Mutations in a minibinder against beta-1,4-mannanase

The target was beta-1,4-mannanase, with the sequence: GPLGSSACPSGATCGSYTVGGLGSRKQQVRNAGGSSLDLAVAMLETERMDTAYPYGDNKSGDAANFGIFKQNWLMLRSACAQFGGQGAGQYDNGAALNSSLGQDVSCLHQSQSHYGLDAWFAGHRNGASGLSSPNTADIAAYKAAVYWIKAQLDADSANLGNDTRFWVQVPAI

The starting design was a 67-residue minibinder: MPLRDMSAEELDEHLKRVFSSPEDFGEHHLDEVREMARTDFPAYFRFKMLAEALIGREELARILRGR

Folding the sequences together gives this model.
Amino acid sequence: GPLGSSACPSGATCGSYTVGGLGSRKQQVRNAGGSSLDLAVAMLETERMDTAYPYGDNKSGDAANFGIFKQNWLMLRSACAQFGGQGAGQYDNGAALNSSLGQDVSCLHQSQSHYGLDAWFAGHRNGASGLSSPNTADIAAYKAAVYWIKAQLDADSANLGNDTRFWVQVPAI
Amino acid sequence: MPLRDMSAEELDEHLKRVFSSPEDFGEHHLDEVREMARTDFPAYFRFKMLAEALIGREELARILRGR
């Protein structure tokens, strides 16, 4: 994706606003090993980079999401060593990521390494169907949104520690 | 009660009820959500995050476009 671009992704609206406490949270994620790409994923998925959303993101089994990146259970049990060999019905074990940022970031990196970044984006966005059909407009738009946010973080190092949240809406309403 | 004035827990429970009848959402909330998207993105994002988890991104987009 483009680096340093300030224009919104194609077909999207975008912007920023202040979220009290977000700068401190960004630092915690970075201290746990999070990159600017990782911050961009967490920022797109949540307002505060926390796990205050409903348990499992109101989903169960392989579709359940955990951690600040909303990692789905299918990919966690397939790619994160601590969940290896587990089945879809054991998704509650993914909740460990809700209480350990270190495990959360570690699983994210293991997953990206396991699938490769492009396939990871597809599965992260659309689960099993994304892994099977990775070249959809929806997945491309999600990836572009993440890279747009990453570009904002990379263009100005103040954004790695301030309370500014960048957002992207696709499609524009 | 406006959606923006609900707590996250109240909103999640409300949306579970309303999305069991999509006609009710359209009649009562569509204009409100469109207004939030234009004027109060944080409130819209909280709604969007909960709604997408409940009914999926495609269905929410369809409802918000009004078709």

Every structure and effect described here came from computational prediction, and none was measured.

The first variant carried F41Y, in the binder's third helix. Once this mutation was introduced, the design was predicted to bind more tightly. Both rings rested against the target's W167, so the aromatic pairing survived the addition of a hydroxyl. No new contact accounted for the gain. The variant became the parent.

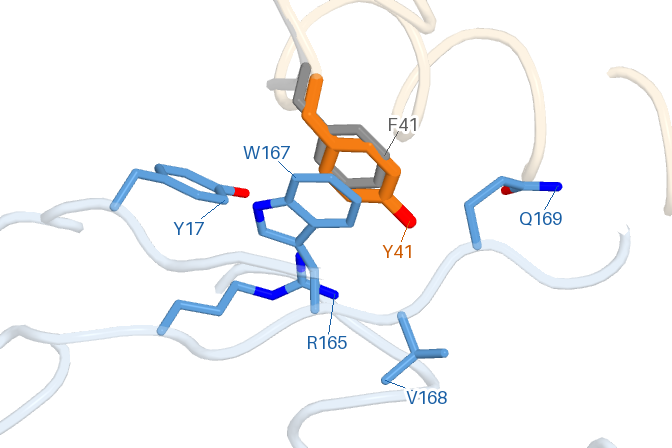
F41Y beside the target's Y17, R165 and W167, with the old side chain gray, the new one orange and target residues blue. Dashes in these pictures mark polar contacts in a single prediction; the text counts only contacts that most of the models share.

If tested, M36L with I63L would be expected to come out about level with the parent. These binder positions, in the second and fourth helices, had no lasting contact with the target before or after. Conservative hydrophobic exchanges there apparently mattered little, and neither was kept.

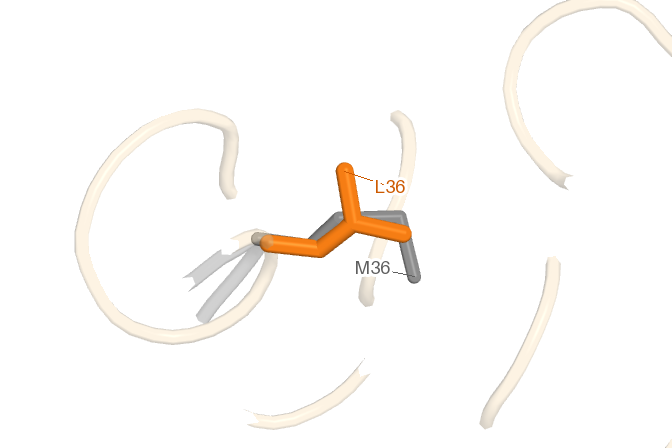
M36L in the binder, with no target residue near enough to be drawn.

Per the model, Y41V probably lowered affinity by a large margin. The parent's Y41 lay against the target's W167, whereas the valine variant could not be placed reliably on the target. A short, branched side chain presumably could not replace the broad face that a ring offered the tryptophan. Y41 stayed.

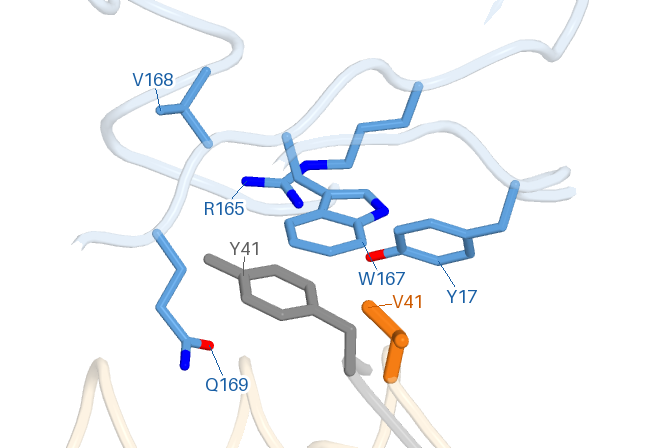
Y41V with the target's Y17, W167 and Q169.

Predicted binding after F45R and A53G, both in the third helix, was greatly reduced. In the parent, F45 sat against the target's T46, E47 and R165, and A53 touched the target's D57. The variant had no dependable bound arrangement and was dropped. Arginine may have been repelled by the target's R165, and glycine may have loosened the helix, but the two effects could not be separated.

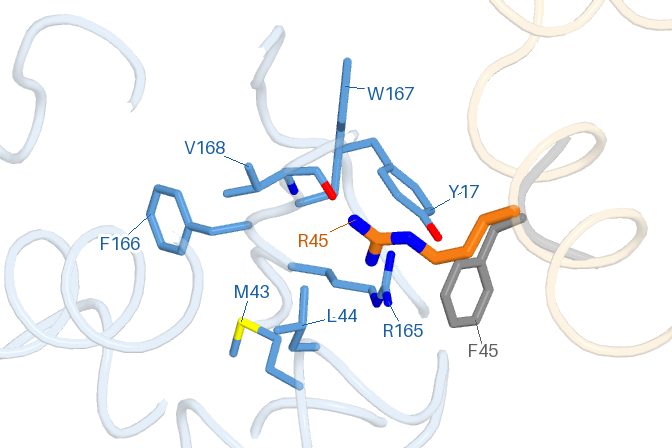
F45R superposed on the parent's pose, near the target's L44, R165 and W167.

In the Y44N variant, modelled recognition of the target was far poorer than in the parent. The binder's Y44, on the third helix, had leaned on the target's Q169, and with asparagine the binding geometry became uncertain. Although asparagine could in principle hydrogen bond to glutamine, it likely lacked the reach and surface of the ring. Y44 was retained.

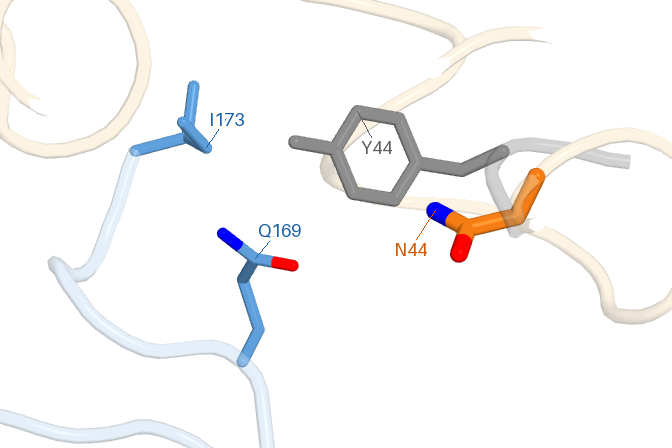
Y44N overlaid on the parent's pose, with the target's Q169 and I173.

The computed change in binding for M49Q was essentially none. Methionine, midway along the third helix, had rested on the target's K70, while glutamine only grazed the target's E45, T46, Y53, D57 and K70. The binder's L54 also lost its contact with the target's N58. Neither contact seemed essential, and the polar surroundings may have accommodated an amide readily. The parent was unchanged.

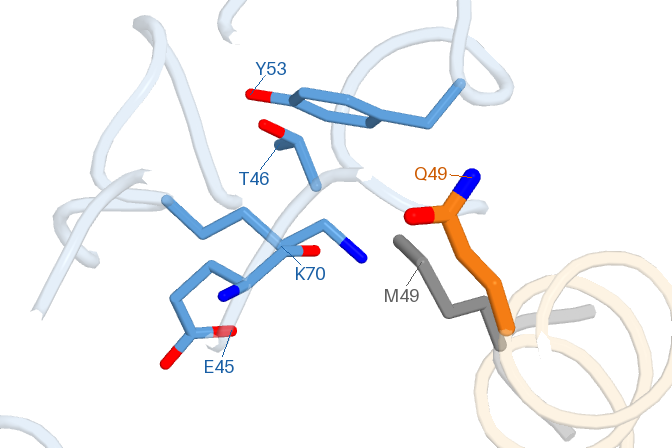
M49Q among the target's E45, T46, Y53 and K70.

Once L50K and A53V were introduced into the third helix, the design became a much weaker binder in the prediction. The parent's L50 covered the target's P54 and its A53 met the target's D57, but no trustworthy complex emerged for the variant, which was discarded. Lysine may have spoiled a nonpolar contact with the proline ring, or valine may have crowded a space suited to a methyl group. Neither was tested alone.

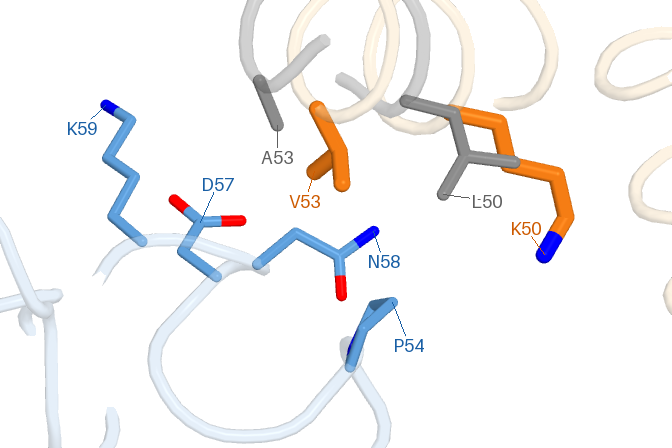
L50K and A53V facing the target's P54, D57, N58 and K59.

Put to a test, R57Y would be expected to fall behind the parent. The binder's R57, in the fourth helix, formed a salt bridge with the target's D138 and hydrogen bonds to its N126 and the backbone of its R125, lying against that arginine despite their shared charge. Tyrosine touched the same residues and hydrogen bonded to N126 and D138, and the binder's E52 gained a salt bridge with the target's R125. These contacts apparently did not make up for the lost charge pair and backbone bond, so R57 stayed.

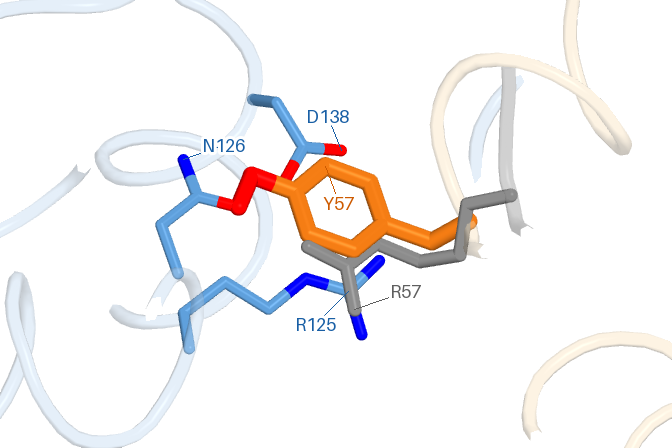
R57Y with the target's R125, N126 and D138.

According to the model, A8M with R62E probably boosted affinity. Neither binder position, in the first and fourth helices respectively, held a steady contact with the target before or after. Elsewhere, however, the binder's K16 gained a hydrogen bond to the target's N58, and the binder's M49 came to rest on the target's Y53. The benefit may therefore have been indirect, through a small change in how the helices sat, and it could not be assigned to either mutation. Both joined F41Y in the new parent.

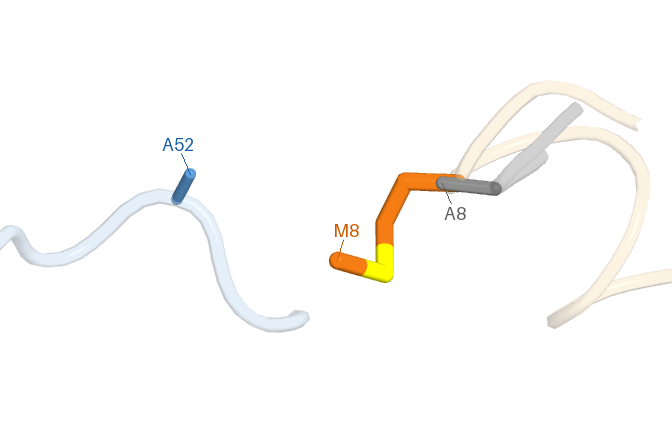
A8M near the target's A52.

Binding after L54Q was tentatively predicted to be unchanged. Leucine, late in the third helix, had lain against the target's N58, and glutamine merely brushed it. This agreed with the M49Q variant, in which the same contact had vanished at no evident cost. The mutation was not carried forward.

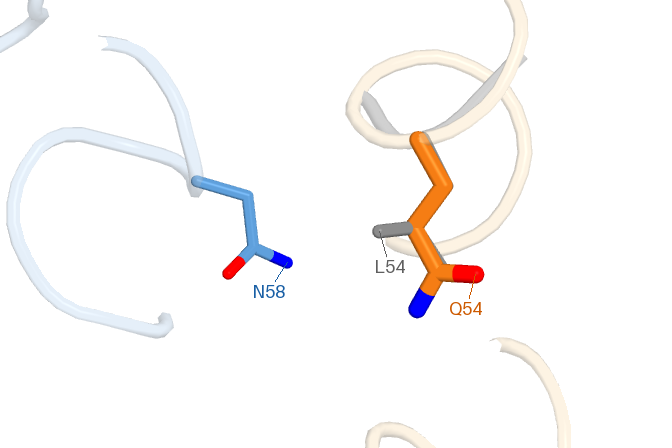
L54Q next to the target's N58.

In the variant combining P42L and M49E, predicted recognition of the target was much poorer than in the parent. The binder's P42, near the start of the third helix, had fitted against the target's Y17, and its M49 against the target's Y53 and K70. The variant could not be positioned with confidence and was set aside. Either added bulk at position 42 or the new charge at position 49 could have been responsible, on this evidence alone.

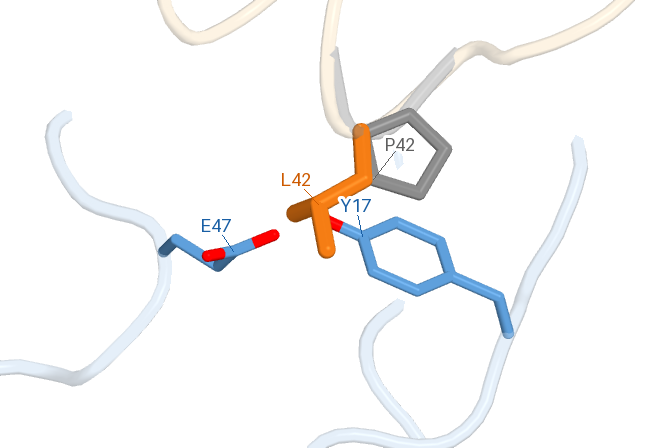
P42L superposed on the parent's pose, with the target's Y17 and E47.

For M49E alone, the predicted change in binding was negligible. Glutamate traded methionine's packing against the target's Y53 and K70 for a salt bridge with that lysine, but it also approached the target's negatively charged E45. Attraction and repulsion may have roughly cancelled, and M49 was kept. This tolerance pointed to P42L as the likelier cause of the preceding loss.

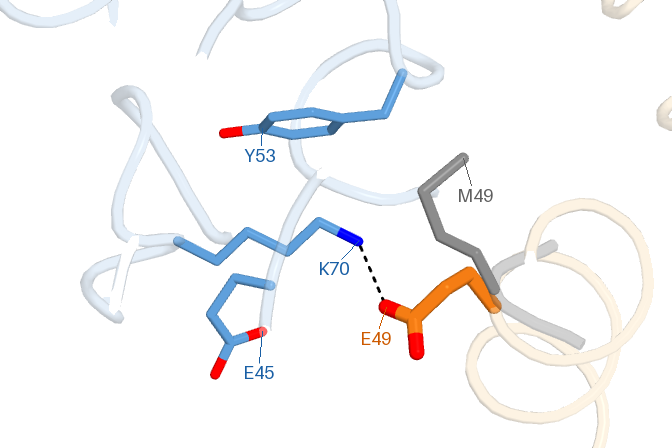
M49E with the target's E45, Y53 and K70.

With K16Q and F45Y introduced, the design was modelled as a far weaker binder. The parent's K16 hydrogen bonded to the target's N58, and its F45 nestled against the target's T46, E47 and R165. The variant found no reliable placement and was not kept. A hydroxyl at position 45 might have lacked room or a bonding partner, although the loss of the lysine could also have contributed.

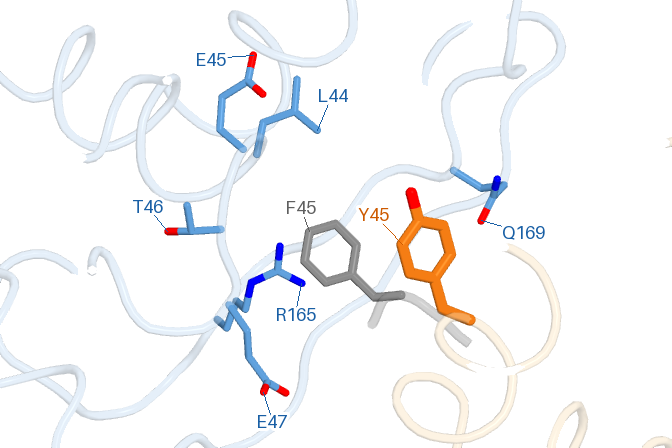
F45Y among the target's L44, T46, E47 and R165.

If tested, F45M with L54I would be expected to finish far behind the parent. The mutations replaced the ring that met the target's T46, E47 and R165 and the leucine beside its N58, leaving the bound structure uncertain. Since binder position 54 had accepted glutamine, suspicion fell mainly on the exchange of a flat, rigid ring for flexible methionine, though isoleucine was not cleared. Both were dropped.

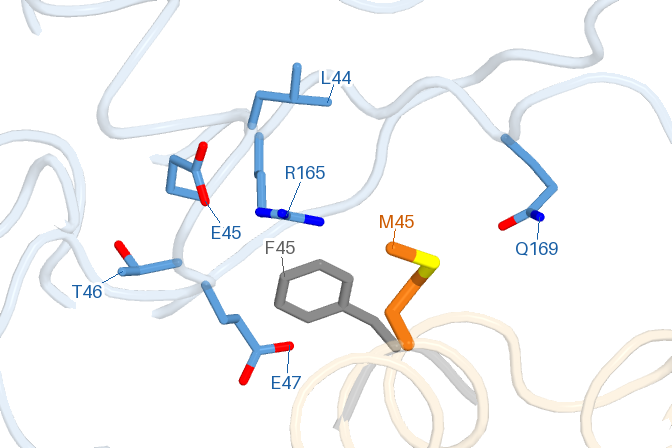
F45M overlaid on the parent's pose, near the target's T46, E47 and R165.

Per the model, M49R with R57E probably lowered affinity sharply. The parent's M49 had contacted the target's Y53 and K70, and its R57 the target's R125, N126 and D138, but the variant's contacts could not be established. In the parent's arrangement, arginine would have stood near the positive K70 and glutamate near the negative D138, so repulsion was plausible at both sites. The parent was retained.

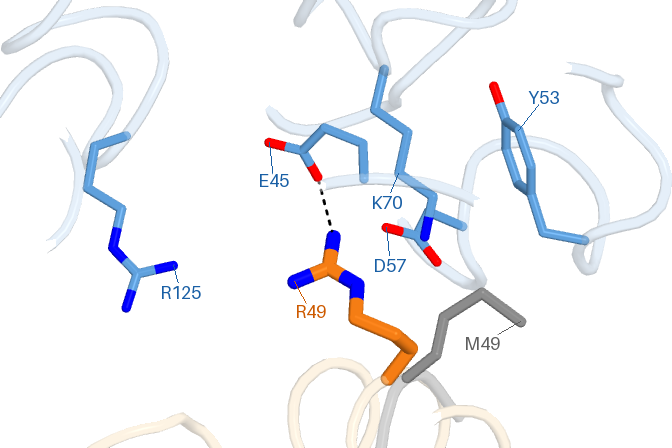
M49R with the target's E45, Y53, D57, K70 and R125.

Computed binding after F45V was severely reduced. The phenylalanine's contacts with the target's T46, E47 and R165 gave way to a poorly defined complex, and the variant was discarded. This mutation isolated binder position 45 and showed that a change there could suffice for a large predicted loss. Together with the arginine, tyrosine and methionine variants, it suggested a site fitted to an unsubstituted ring, which could lie across the nonpolar portions of otherwise polar residues.

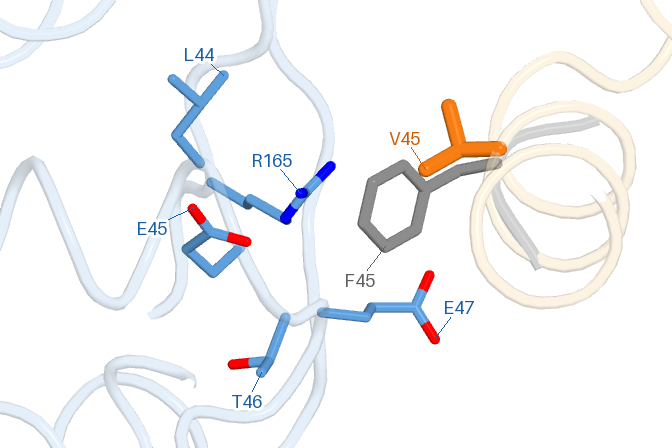
F45V superposed on the parent's pose, with the target's T46, E47 and R165.

In the Y44K variant, predicted recognition fell far below that of the parent. Tyrosine had lain against the target's Q169, and with lysine the binder had no convincing position. Neither a short amide nor a long, charged chain had replaced Y44, which suggested that its flat surface mattered. The tyrosine stayed.

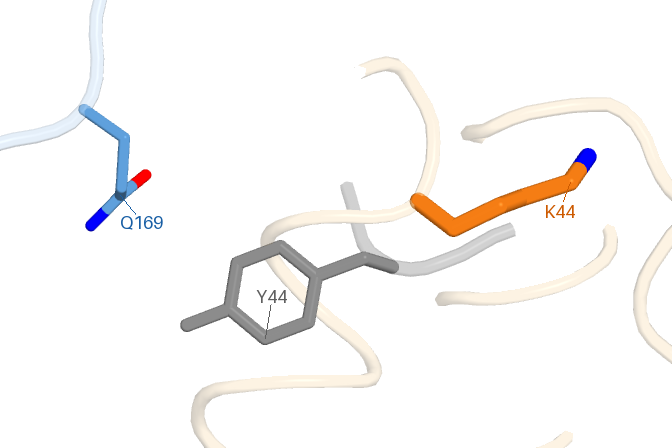
Y44K beside the target's Q169.

The modelled change in binding for Y41R was a large decrease. The ring that met the target's W167 was gone, and no reliable bound structure remained. Arginine can stack on tryptophan, but of the residues tried at binder position 41 only phenylalanine and tyrosine held the contact, implying that length alone was no substitute for an aromatic ring. The mutation was rejected.

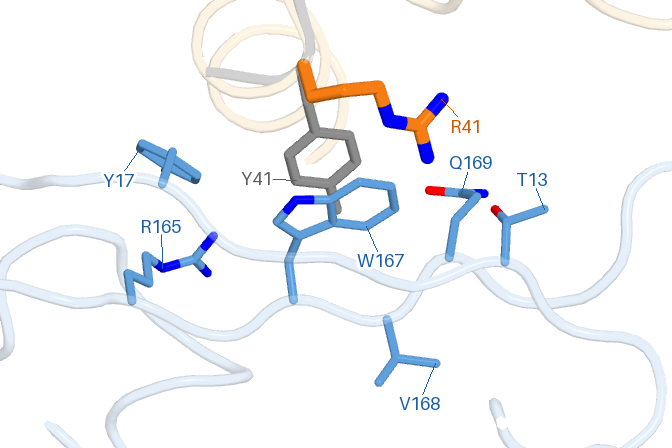
Y41R overlaid on the parent's pose, near the target's Y17, R165 and W167.

Once P42Y was introduced, the design was predicted to bind much more weakly. Proline had sat against the target's Y17, and the variant could not be confidently placed, despite the possibility of pairing two aromatic rings. As with leucine, the larger side chain may not have fitted, or proline's constrained backbone may have been needed to shape the start of the helix. P42 was kept.

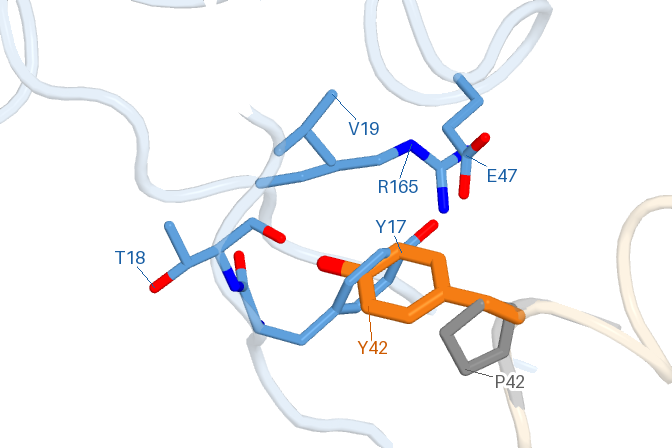
P42Y superposed on the parent's pose, with the target's Y17, T18, V19 and E47.

The best design overall carried A8M, F41Y and R62E, and was predicted to bind far better than the starting design, with a confidently modelled interface. Its sequence was: MPLRDMSMEELDEHLKRVFSSPEDFGEHHLDEVREMARTDYPAYFRFKMLAEALIGREELAEILRGR

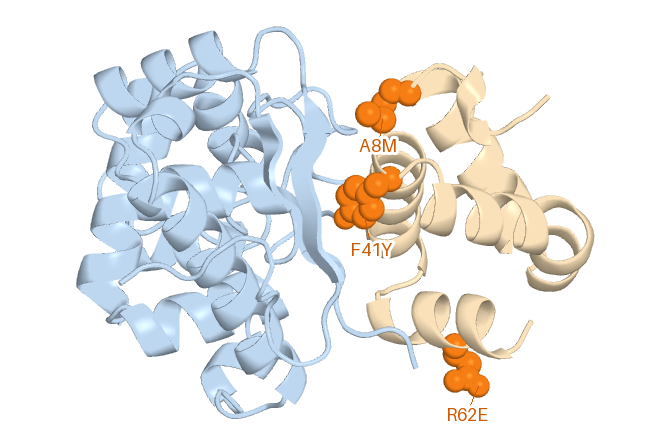
The whole final complex, with the target pale blue, the binder pale orange and the side chains that differ from the start as orange spheres.

The predictions favored an interface carried by the binder's third helix. They called for an aromatic residue at position 41, preferably tyrosine, against the target's W167, proline at 42 against the target's Y17, tyrosine at 44 against the target's Q169, and phenylalanine at 45 against the target's T46, E47 and R165. On the fourth helix, arginine at 57 was preferred to tyrosine, probably because it paired with the target's D138 while also bonding to the backbone of its R125. Leucine at binder position 50 and alanine at 53 looked worth preserving, although they were changed only in double mutants.

Binder position 49 tolerated glutamine or glutamate, and 54 tolerated glutamine, without gain, while methionine at 8 and glutamate at 62 were favored as a pair despite making no steady contact. The predictions argued against removing the rings at 41, 44 or 45 and against a bulky residue at 42. Less directly, they also disfavored adding a hydroxyl at 45 and reversing the charge at 57.